# Fitting a minibinder to a Sel1 repeat protein

A tyrosine, offering both an aromatic ring to lean on and a hydroxyl for hydrogen bonding, stands out on the target, a bacterial Sel1 repeat family protein. Around it lies a mostly helical site that mixes hydrophobic patches with charged side chains.

Target sequence: MLDEQQMTLASGIAAFESKQFSRALQLLTPHAQIGNPDAQHRLAVMCQNGLGQVRNEASAYRWMKYAADQDHGLALHALGYMYLDGDCTNPDDQKAAACFEKAVNLGLEGSMLALAQMYQQGRGVVQDSNKARLLYVQAGFDPAELISRI

Starting minibinder, 91 residues: MKEEKELKLAKFALSRVGAKTSYIDISEIKSLEDIIKILVDLHESGLTKIVVKVFSKVSKQSKSFAEKFKKKYPELYDELKKAAEEEKKKK

Modelled complex:
């Protein structure tokens, strides 16, 4: 039998996925405050996009970083883009690459594509077309077809 | 086969658009209809510039995507097509 904290966490996640963002905030905030990375990531997304609350860039960055520091894959990917685009924080290409690298090690396809593009351009890393090619293949893409379309 | 390749290219185009869409796990996208729903949701959330970029790229690479989008959301399709042409003229 799940305890009450596990039930409210599951209900908060379900509320988020059903786009009941005000309810998701109520249910997830206590879990995020005690360190649950799934709750922290979802709060960060809601802060970043103004879902169920007013957009708050500082809070979005803090919640995302808390989740990413616990190796939450989608939070690492999102934090990587926050650094790459300067969304909710100052841009930093080297930190972006580091975030994507961690997310790649966790198997996230989107981060493989992002990091491949960074290696292809020499952005935040030393340019390396072979590493880019290997990352595209790891994500399930044909590098020859992507090169002709990028 | 052909639609699978078109889906992979659409997923790639979506993955490039930055932080506001980074919470979308592209490994969970299974069809061109899923891409269309994501773009509509993004547009309704006010992220239309991102939507125009993805729409323009995917529509060029996939007639099936363009036909499905136009059939289901004809007014939005026309709006996005016009916006995509205007973005081209700026460059």
């Amino acid at each position: 039998m799940l305890d009450e904290q596990q039930m409210t966490l599951a209900s908060g996640i379900a509320a988020f996925e059903s786009k009941q963002f005000s309810r998701a905030l109520q249910l997830l905030t206590p879990h995020a405050q005690i360190g649950n990375p799934d709750a922290q990531h979802r709060l960060a997304v809601m802060c970043q996009n103004g879902l169920g609350q007013v957009r708050n860039e500082a809070s979005a960055y803090r919640w995302m970083k808390y989740a990413a520091d616990q190796d939450h894959g989608l939070a690492l990917h999102a934090l990587g883009y926050m650094y790459l685009d300067g969304d909710c924080t100052n841009p930093d290409d080297q930190k972006a690459a580091a975030c994507f690298e961690k997310a790649v090690n966790l198997g996230l396809e989107g981060s493989m594509l992002a990091l491949a593009q960074m290696y292809q351009q020499g952005r935040g890393v030393v340019q390396d077309s072979n590493k880019a090619r290997l990352l595209y293949v790891q994500a399930g893409f044909d590098p020859a077809e992507l090169i002709s379309r990028i | 086969m052909k639609e699978e390749k078109e889906l992979k290219l659409a997923k790639f185009a979506l993955s490039r658009v930055g932080a506001k869409t980074s919470y979308i796990d592209i490994s969970e996208i299974k069809s061109l209809e899923d891409i269309i729903k994501i773009l509509v949701d993004l547009h309704e959330s006010g992220l239309t510039k991102i939507v125009v970029k993805v729409f323009s790229k995917v529509s060029k690479q996939s007639k099936s995507f363009a036909e499905k989008f136009k059939k289901k959301y004809p007014e939005l399709y026309d709006e996005l097509k016009k916006a995509a042409e205007e973005e081209k003229k700026k460059k």

The structures here are computed rather than measured, so every effect on binding is a prediction. Each mutant is made from and compared with the baseline, the best design so far.

## 1. K8R and T21V

Problem: What happens when the binder's first helix takes K8R and T21V?

Solution: Predicted affinity rises, and both swaps enter the baseline. Binder K8 rests on target F141 and hydrogen-bonds to the backbone of target G140. R8 keeps the packing but trades the hydrogen bond for a salt bridge with target E145, which binder K5 gives up. Position 21 has no lasting target contact in either form, so arginine is the likelier contributor, though the pair is not separated.

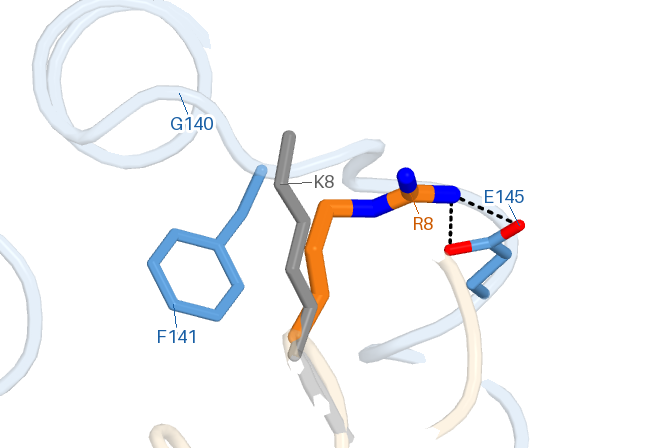
K8R beside target G140, F141 and E145, with the old side chain gray, the new one orange and target residues blue. Each close-up shows one of several predicted models, with close polar atoms joined by dashes; the text follows the consensus of the predictions, so the two can differ.

## 2. K11L

Problem: How does K11L, one turn along the helix, fare?

Solution: The swap is predicted to be deleterious and is dropped. Binder K11 forms a salt bridge with target E109, whereas leucine only grazes target F141. Binder S27 also leaves E109, and the bridge to target E145 passes from binder R8 back to K5. Leucine apparently finds too little hydrophobic surface to repay the lost charge pair.

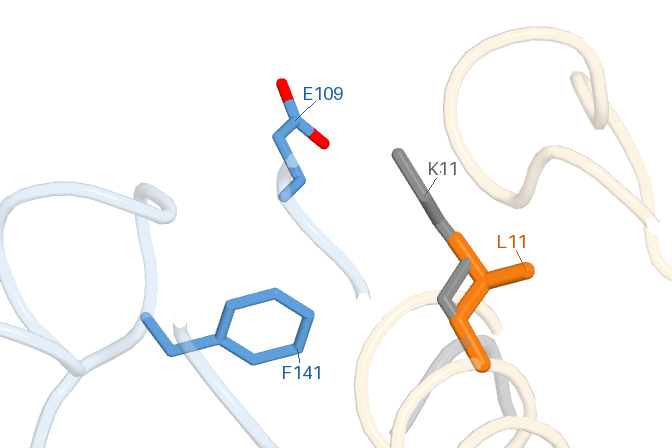
K11L with target E109 and F141.

## 3. G18R, D25E and S56E

Problem: What follows from combining G18R, D25E and S56E?

Solution: Predicted affinity falls sharply, so the baseline stands. Beforehand, binder G18 skims target Y81 and D85, binder D25 brushes target L74, and binder S56 has no stable target partner. The mutant cannot be placed reliably on the target, leaving no new contacts to interpret. Crowding by the bulky arginine is only a guess.

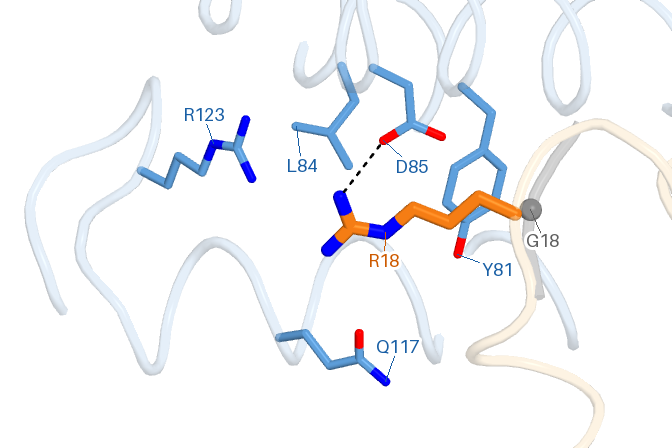
G18R with target Y81, L84, D85, Q117 and R123.

## 4. R8Y, Y23F and L47A

Problem: Are R8Y, Y23F and L47A together expected to help or hurt?

Solution: They are expected to hurt, and none is kept. Binder Y8 still lies against target F141 but cannot replace arginine's salt bridge to target E145. In the binder's loops, F23 meets target V45 as tyrosine does, while A47 gives up leucine's packing on target N49 and scarcely reaches L51.

Binder D41 also loses its bridge to target K19. New contacts, including binder L42 with K19 and binder I50 with N49, seem not to compensate, but no single swap can be blamed.

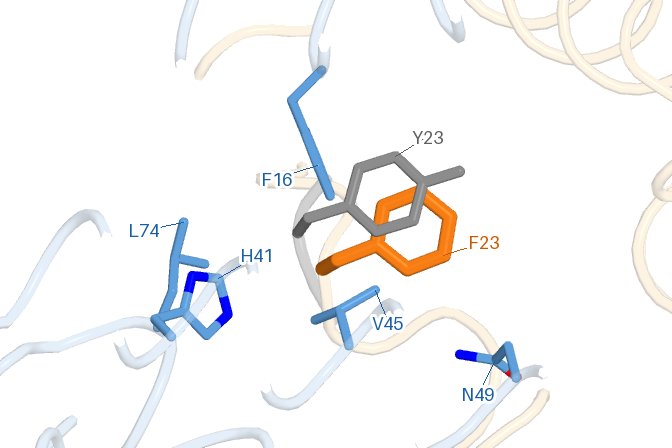
Y23F with target F16, H41, V45, N49 and L74.

## 5. Y23R, D25E and I50M

Problem: How does the binder respond to Y23R, D25E and I50M?

Solution: The mutant underperforms in silico and is set aside. Binder Y23 sits on target V45; R23 instead lies against target L74 and R42, bringing positive charges together. Binder E25 gains packing on target L108 and hydrogen bonds to the backbone of target E109 and G110, but approaches the negative charge of E109. Binder position 50 hardly touches target N49 either way. Repulsion may outweigh the gains, and lost packing on target A78 and Y81 could add to the cost.

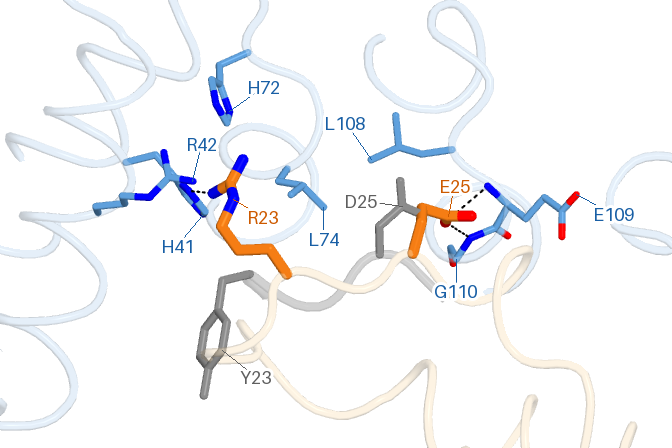
Y23R and D25E with target R42, L74, L108, E109 and G110.

## 6. S15N

Problem: What does S15N do in the first helix?

Solution: It is predicted to be beneficial and joins the baseline. Binder S15 hydrogen-bonds to target Y81 through its own backbone. N15 bonds to target H77 and the backbone of target G110, and also nestles against G110. Asparagine's longer side chain ends in an amide that both donates and accepts hydrogen bonds, probably reaching partners that serine cannot.

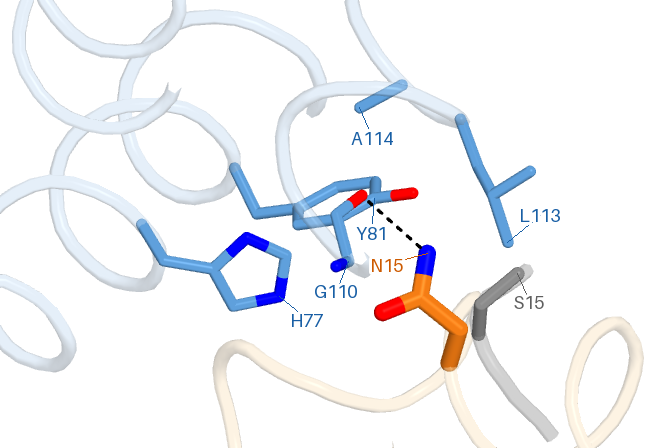
S15N with target H77, Y81 and G110.

## 7. K20Y and S27K

Problem: Which way does predicted affinity move with K20Y and S27K?

Solution: Predicted affinity falls, leaving the baseline unchanged. Although near the like charge of target R55, binder K20 makes a salt bridge with target D87, and its backbone bonds to target N49. Y20 merely rests against N49. Binder K27 touches target E109 as serine does, without forming a bridge. Binder K11 also loses its bridge to E109, and binder N15 its bond to target H77, so the cost may be spread across these polar contacts.

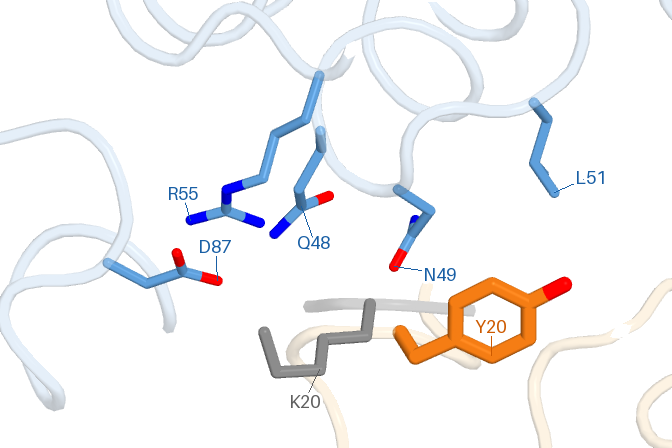
K20Y with target N49, R55 and D87.

## 8. Y23V

Problem: What is the effect of Y23V alone?

Solution: The mutant is predicted to bind more tightly and becomes the baseline. Binder Y23 contacts target F16 and V45, while V23 fits against target F16, H41 and R42. Binder N15 gains a hydrogen bond to target Y81, though binder S22 leaves target A78. A compact, uncharged side chain may let the loop settle beside R42 without the repulsion that arginine brings.

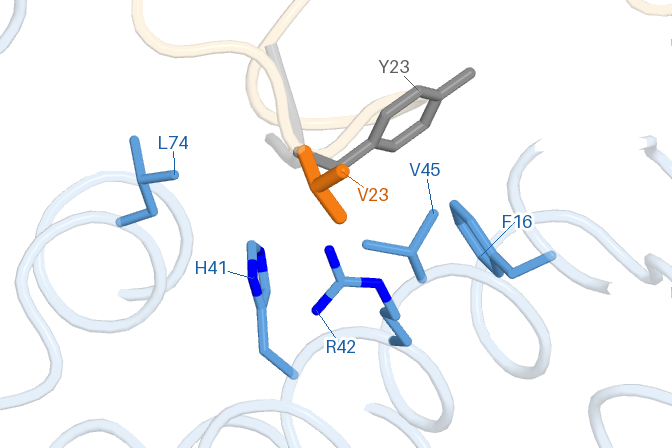
Y23V with target F16, H41, R42 and V45.

## 9. Q61M

Problem: How does Q61M in the third helix compare with the baseline?

Solution: It is predicted to bind more weakly, so glutamine stays. Binder Q61 lies along target R149, which methionine only grazes. A polar amide plausibly suits the arginine better, at least where the two are in contact.

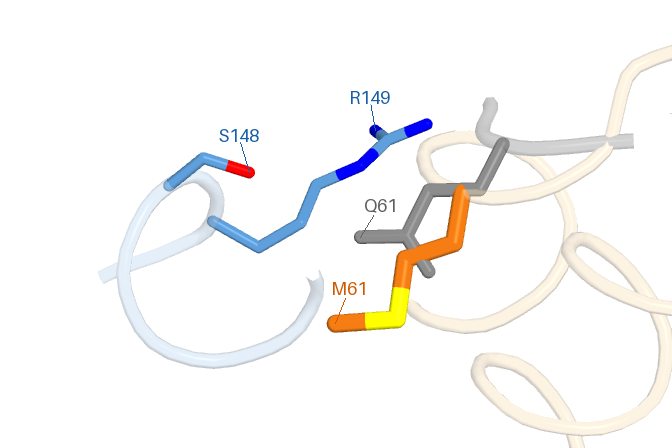
Q61M with target S148 and R149.

## 10. R8W, F12E, R16E and Q61E

Problem: What comes of making R8W, F12E, R16E and Q61E at once?

Solution: The set is predicted to be strongly deleterious and is discarded. Binder F12 packs against target L113, Q117, L146 and R149; E12 offers only a salt bridge to R149. Binder R16 leans on target Y81 and pairs with target D85, and E16 does neither. Binder W8 spreads over target Y136, F141 and R149 but forfeits the E145 bridge, while binder E61 and L9 lose touch with R149. Putting charge into a hydrophobic patch and reversing it beside D85 are both plausible causes.

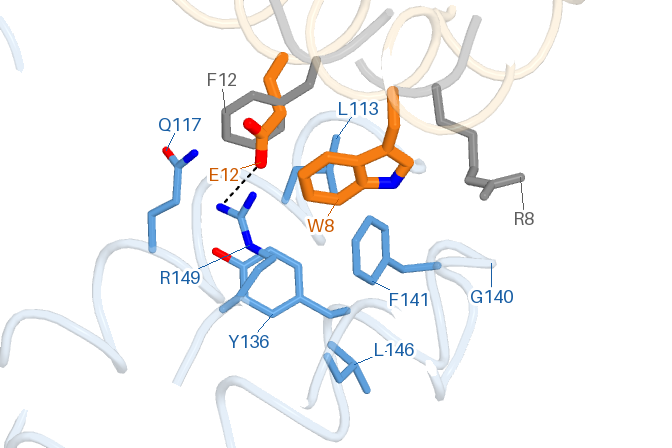
F12E and R8W with target L113, Q117, Y136, F141, L146 and R149.

## 11. L9F, G18L and D78E

Problem: Where do L9F, G18L and D78E leave the design?

Solution: The mutant outperforms the baseline in silico, and all three swaps carry forward. Binder F9 rests on target R149, as leucine does, and binder positions 18 and 78 have no persistent target contact before or after. The gains appear elsewhere: binder R16 packs against target D85, and binder D25 reaches target L108 and bonds to the G110 backbone. The effect may be indirect and cannot be assigned to one swap.

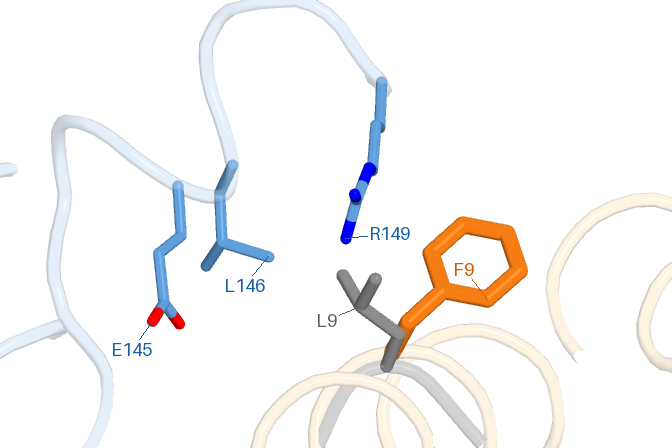
L9F with target E145, L146 and R149.

## 12. Q61M

Problem: What does Q61M do on this baseline?

Solution: Here it is predicted to be neutral and is not adopted. Both glutamine and methionine only brush target R149, while binder F9 picks up target L146. Unlike in mutant 9, glutamine has little contact to lose, which may explain the different result.

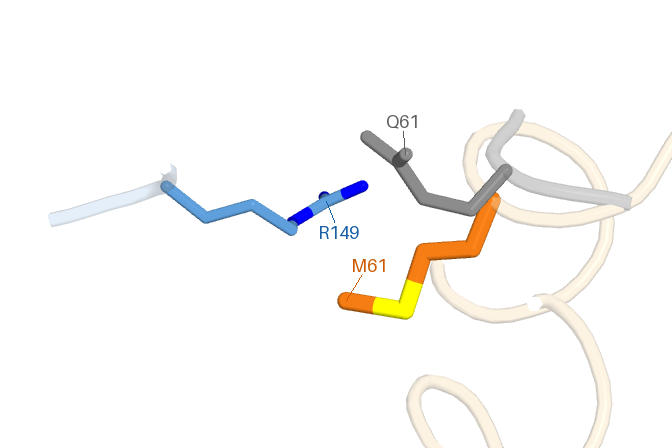
Q61M with target R149.

## 13. L42I, V54A, K70E and K72E

Problem: How do L42I, V54A, K70E and K72E, spread over helices 2 to 4, perform?

Solution: Together they are expected to help, and they enter the baseline. None of these positions holds a target contact in either form. Elsewhere, binder F9, E44 and L47 gain packing on target F141, K19 and N49, respectively, while binder D25 loses target L108 and G110, and binder I26 loses target L113. These mixed shifts do not explain the improvement.

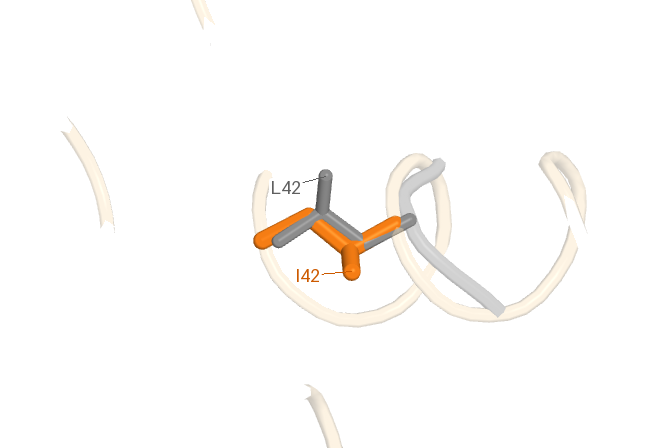
L42I, with no target residue near enough to be drawn.

## 14. F9L

Problem: What happens when F9L restores the original leucine?

Solution: Predicted affinity is about level, and F9 stays. Binder F9 touches target F141, E145 and R149, whereas leucine keeps only R149. Binder F12 exchanges target Y136 and F141 for L146. Binder K11 loses its bridge to target E109, but binder D25 gains bonds to the target backbone at E109 and G110. These changes may offset one another, and the ring at position 9 appears dispensable here.

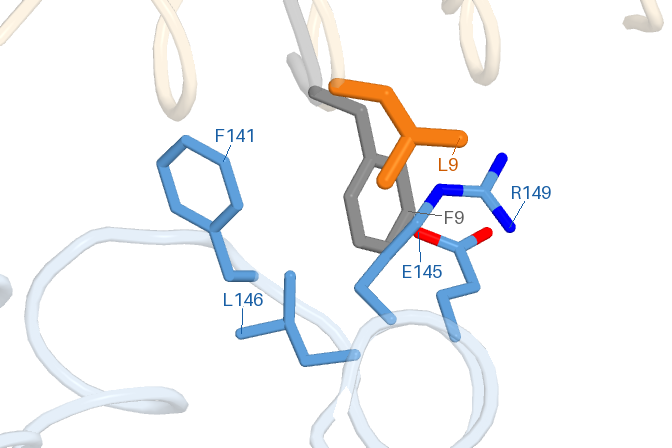
F9L with target F141, E145, L146 and R149.

## 15. N15S, S22P, I24V and I26F

Problem: What results from N15S with the loop swaps S22P, I24V and I26F?

Solution: The mutant is predicted to bind far more weakly and is not kept. Binder S15 loses asparagine's hydrogen bonds to target H77, Y81 and G110, and binder F26 only skims target E109 and G110, where isoleucine packs. Binder P22 gains target F16 and V45, while position 24 stays marginal. Binder R16, V23 and D25 also shed packing contacts. Mutant 6 suggests that losing asparagine matters, but the loop swaps may share the cost.

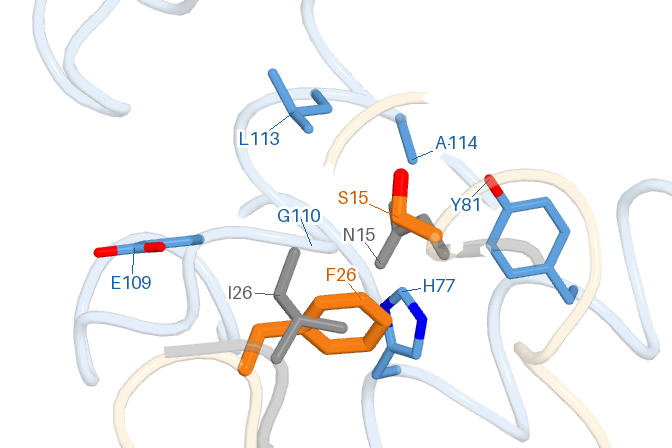
N15S and I26F with target H77, Y81, E109 and G110.

## 16. E44K

Problem: What does the charge reversal E44K do in the second helix?

Solution: It is predicted to be neutral, and the baseline is retained. Binder E44 lies against target K19, while K44 finds no steady target partner, and binder D41 loses its salt bridge to K19. This part of the interface therefore seems to contribute little.

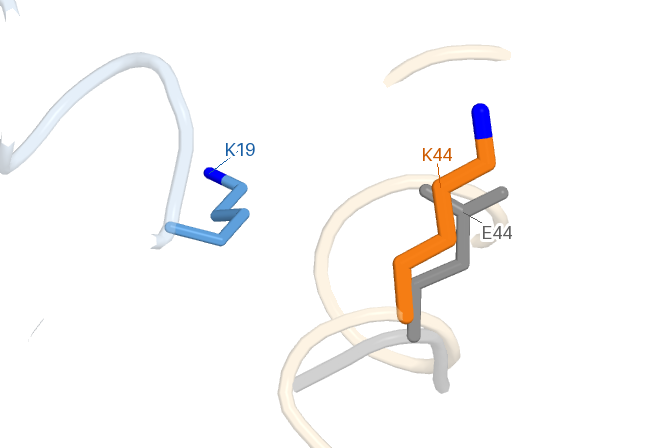
E44K with target K19.

## The final design

The overall best is mutant 13, predicted to bind far more tightly than the start, with a confidently modelled interface. It carries K8R, L9F, S15N, G18L, T21V, Y23V, L42I, V54A, K70E, K72E and D78E.

Final sequence: MKEEKELRFAKFALNRVLAKVSVIDISEIKSLEDIIKILVDIHESGLTKIVVKAFSKVSKQSKSFAEKFEKEYPELYEELKKAAEEEKKKK

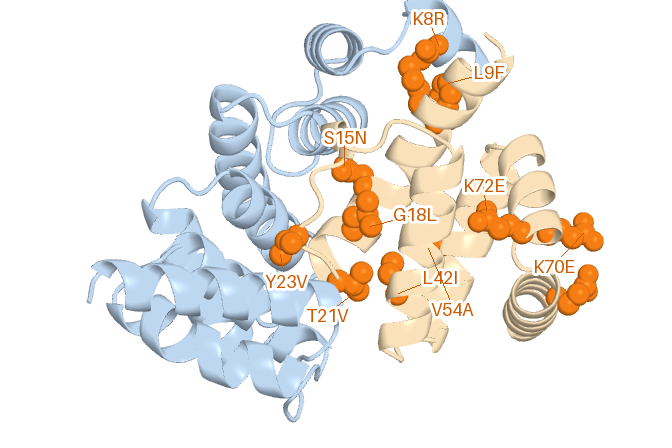
The final complex, with the target pale blue, the binder pale orange and side chains that differ from the start as orange spheres.

## What this target wants from a binder

The predictions favor an interface carried by the binder's first helix and the following loop. Single swaps give the clearest evidence: asparagine at binder position 15 for hydrogen bonds to target H77, Y81 and G110, compact valine at 23 against target F16, H41 and R42, and lysine rather than leucine at 11 beside target E109.

Combined swaps suggest, less firmly, positive side chains at binder positions 8, 16 and 20, near target E145, D85 and D87. They also support phenylalanine at 12 for the patch around target L113, and isoleucine at 26. Binder positions 9 and 44 tolerate the alternatives tried, while glutamine at 61 seems to matter only when it engages target R149.

The modelled results argue against putting charge into the hydrophobic patch, placing like charges beside target R42, D85 or E109, and trading well-placed hydrogen bonds for glancing contact.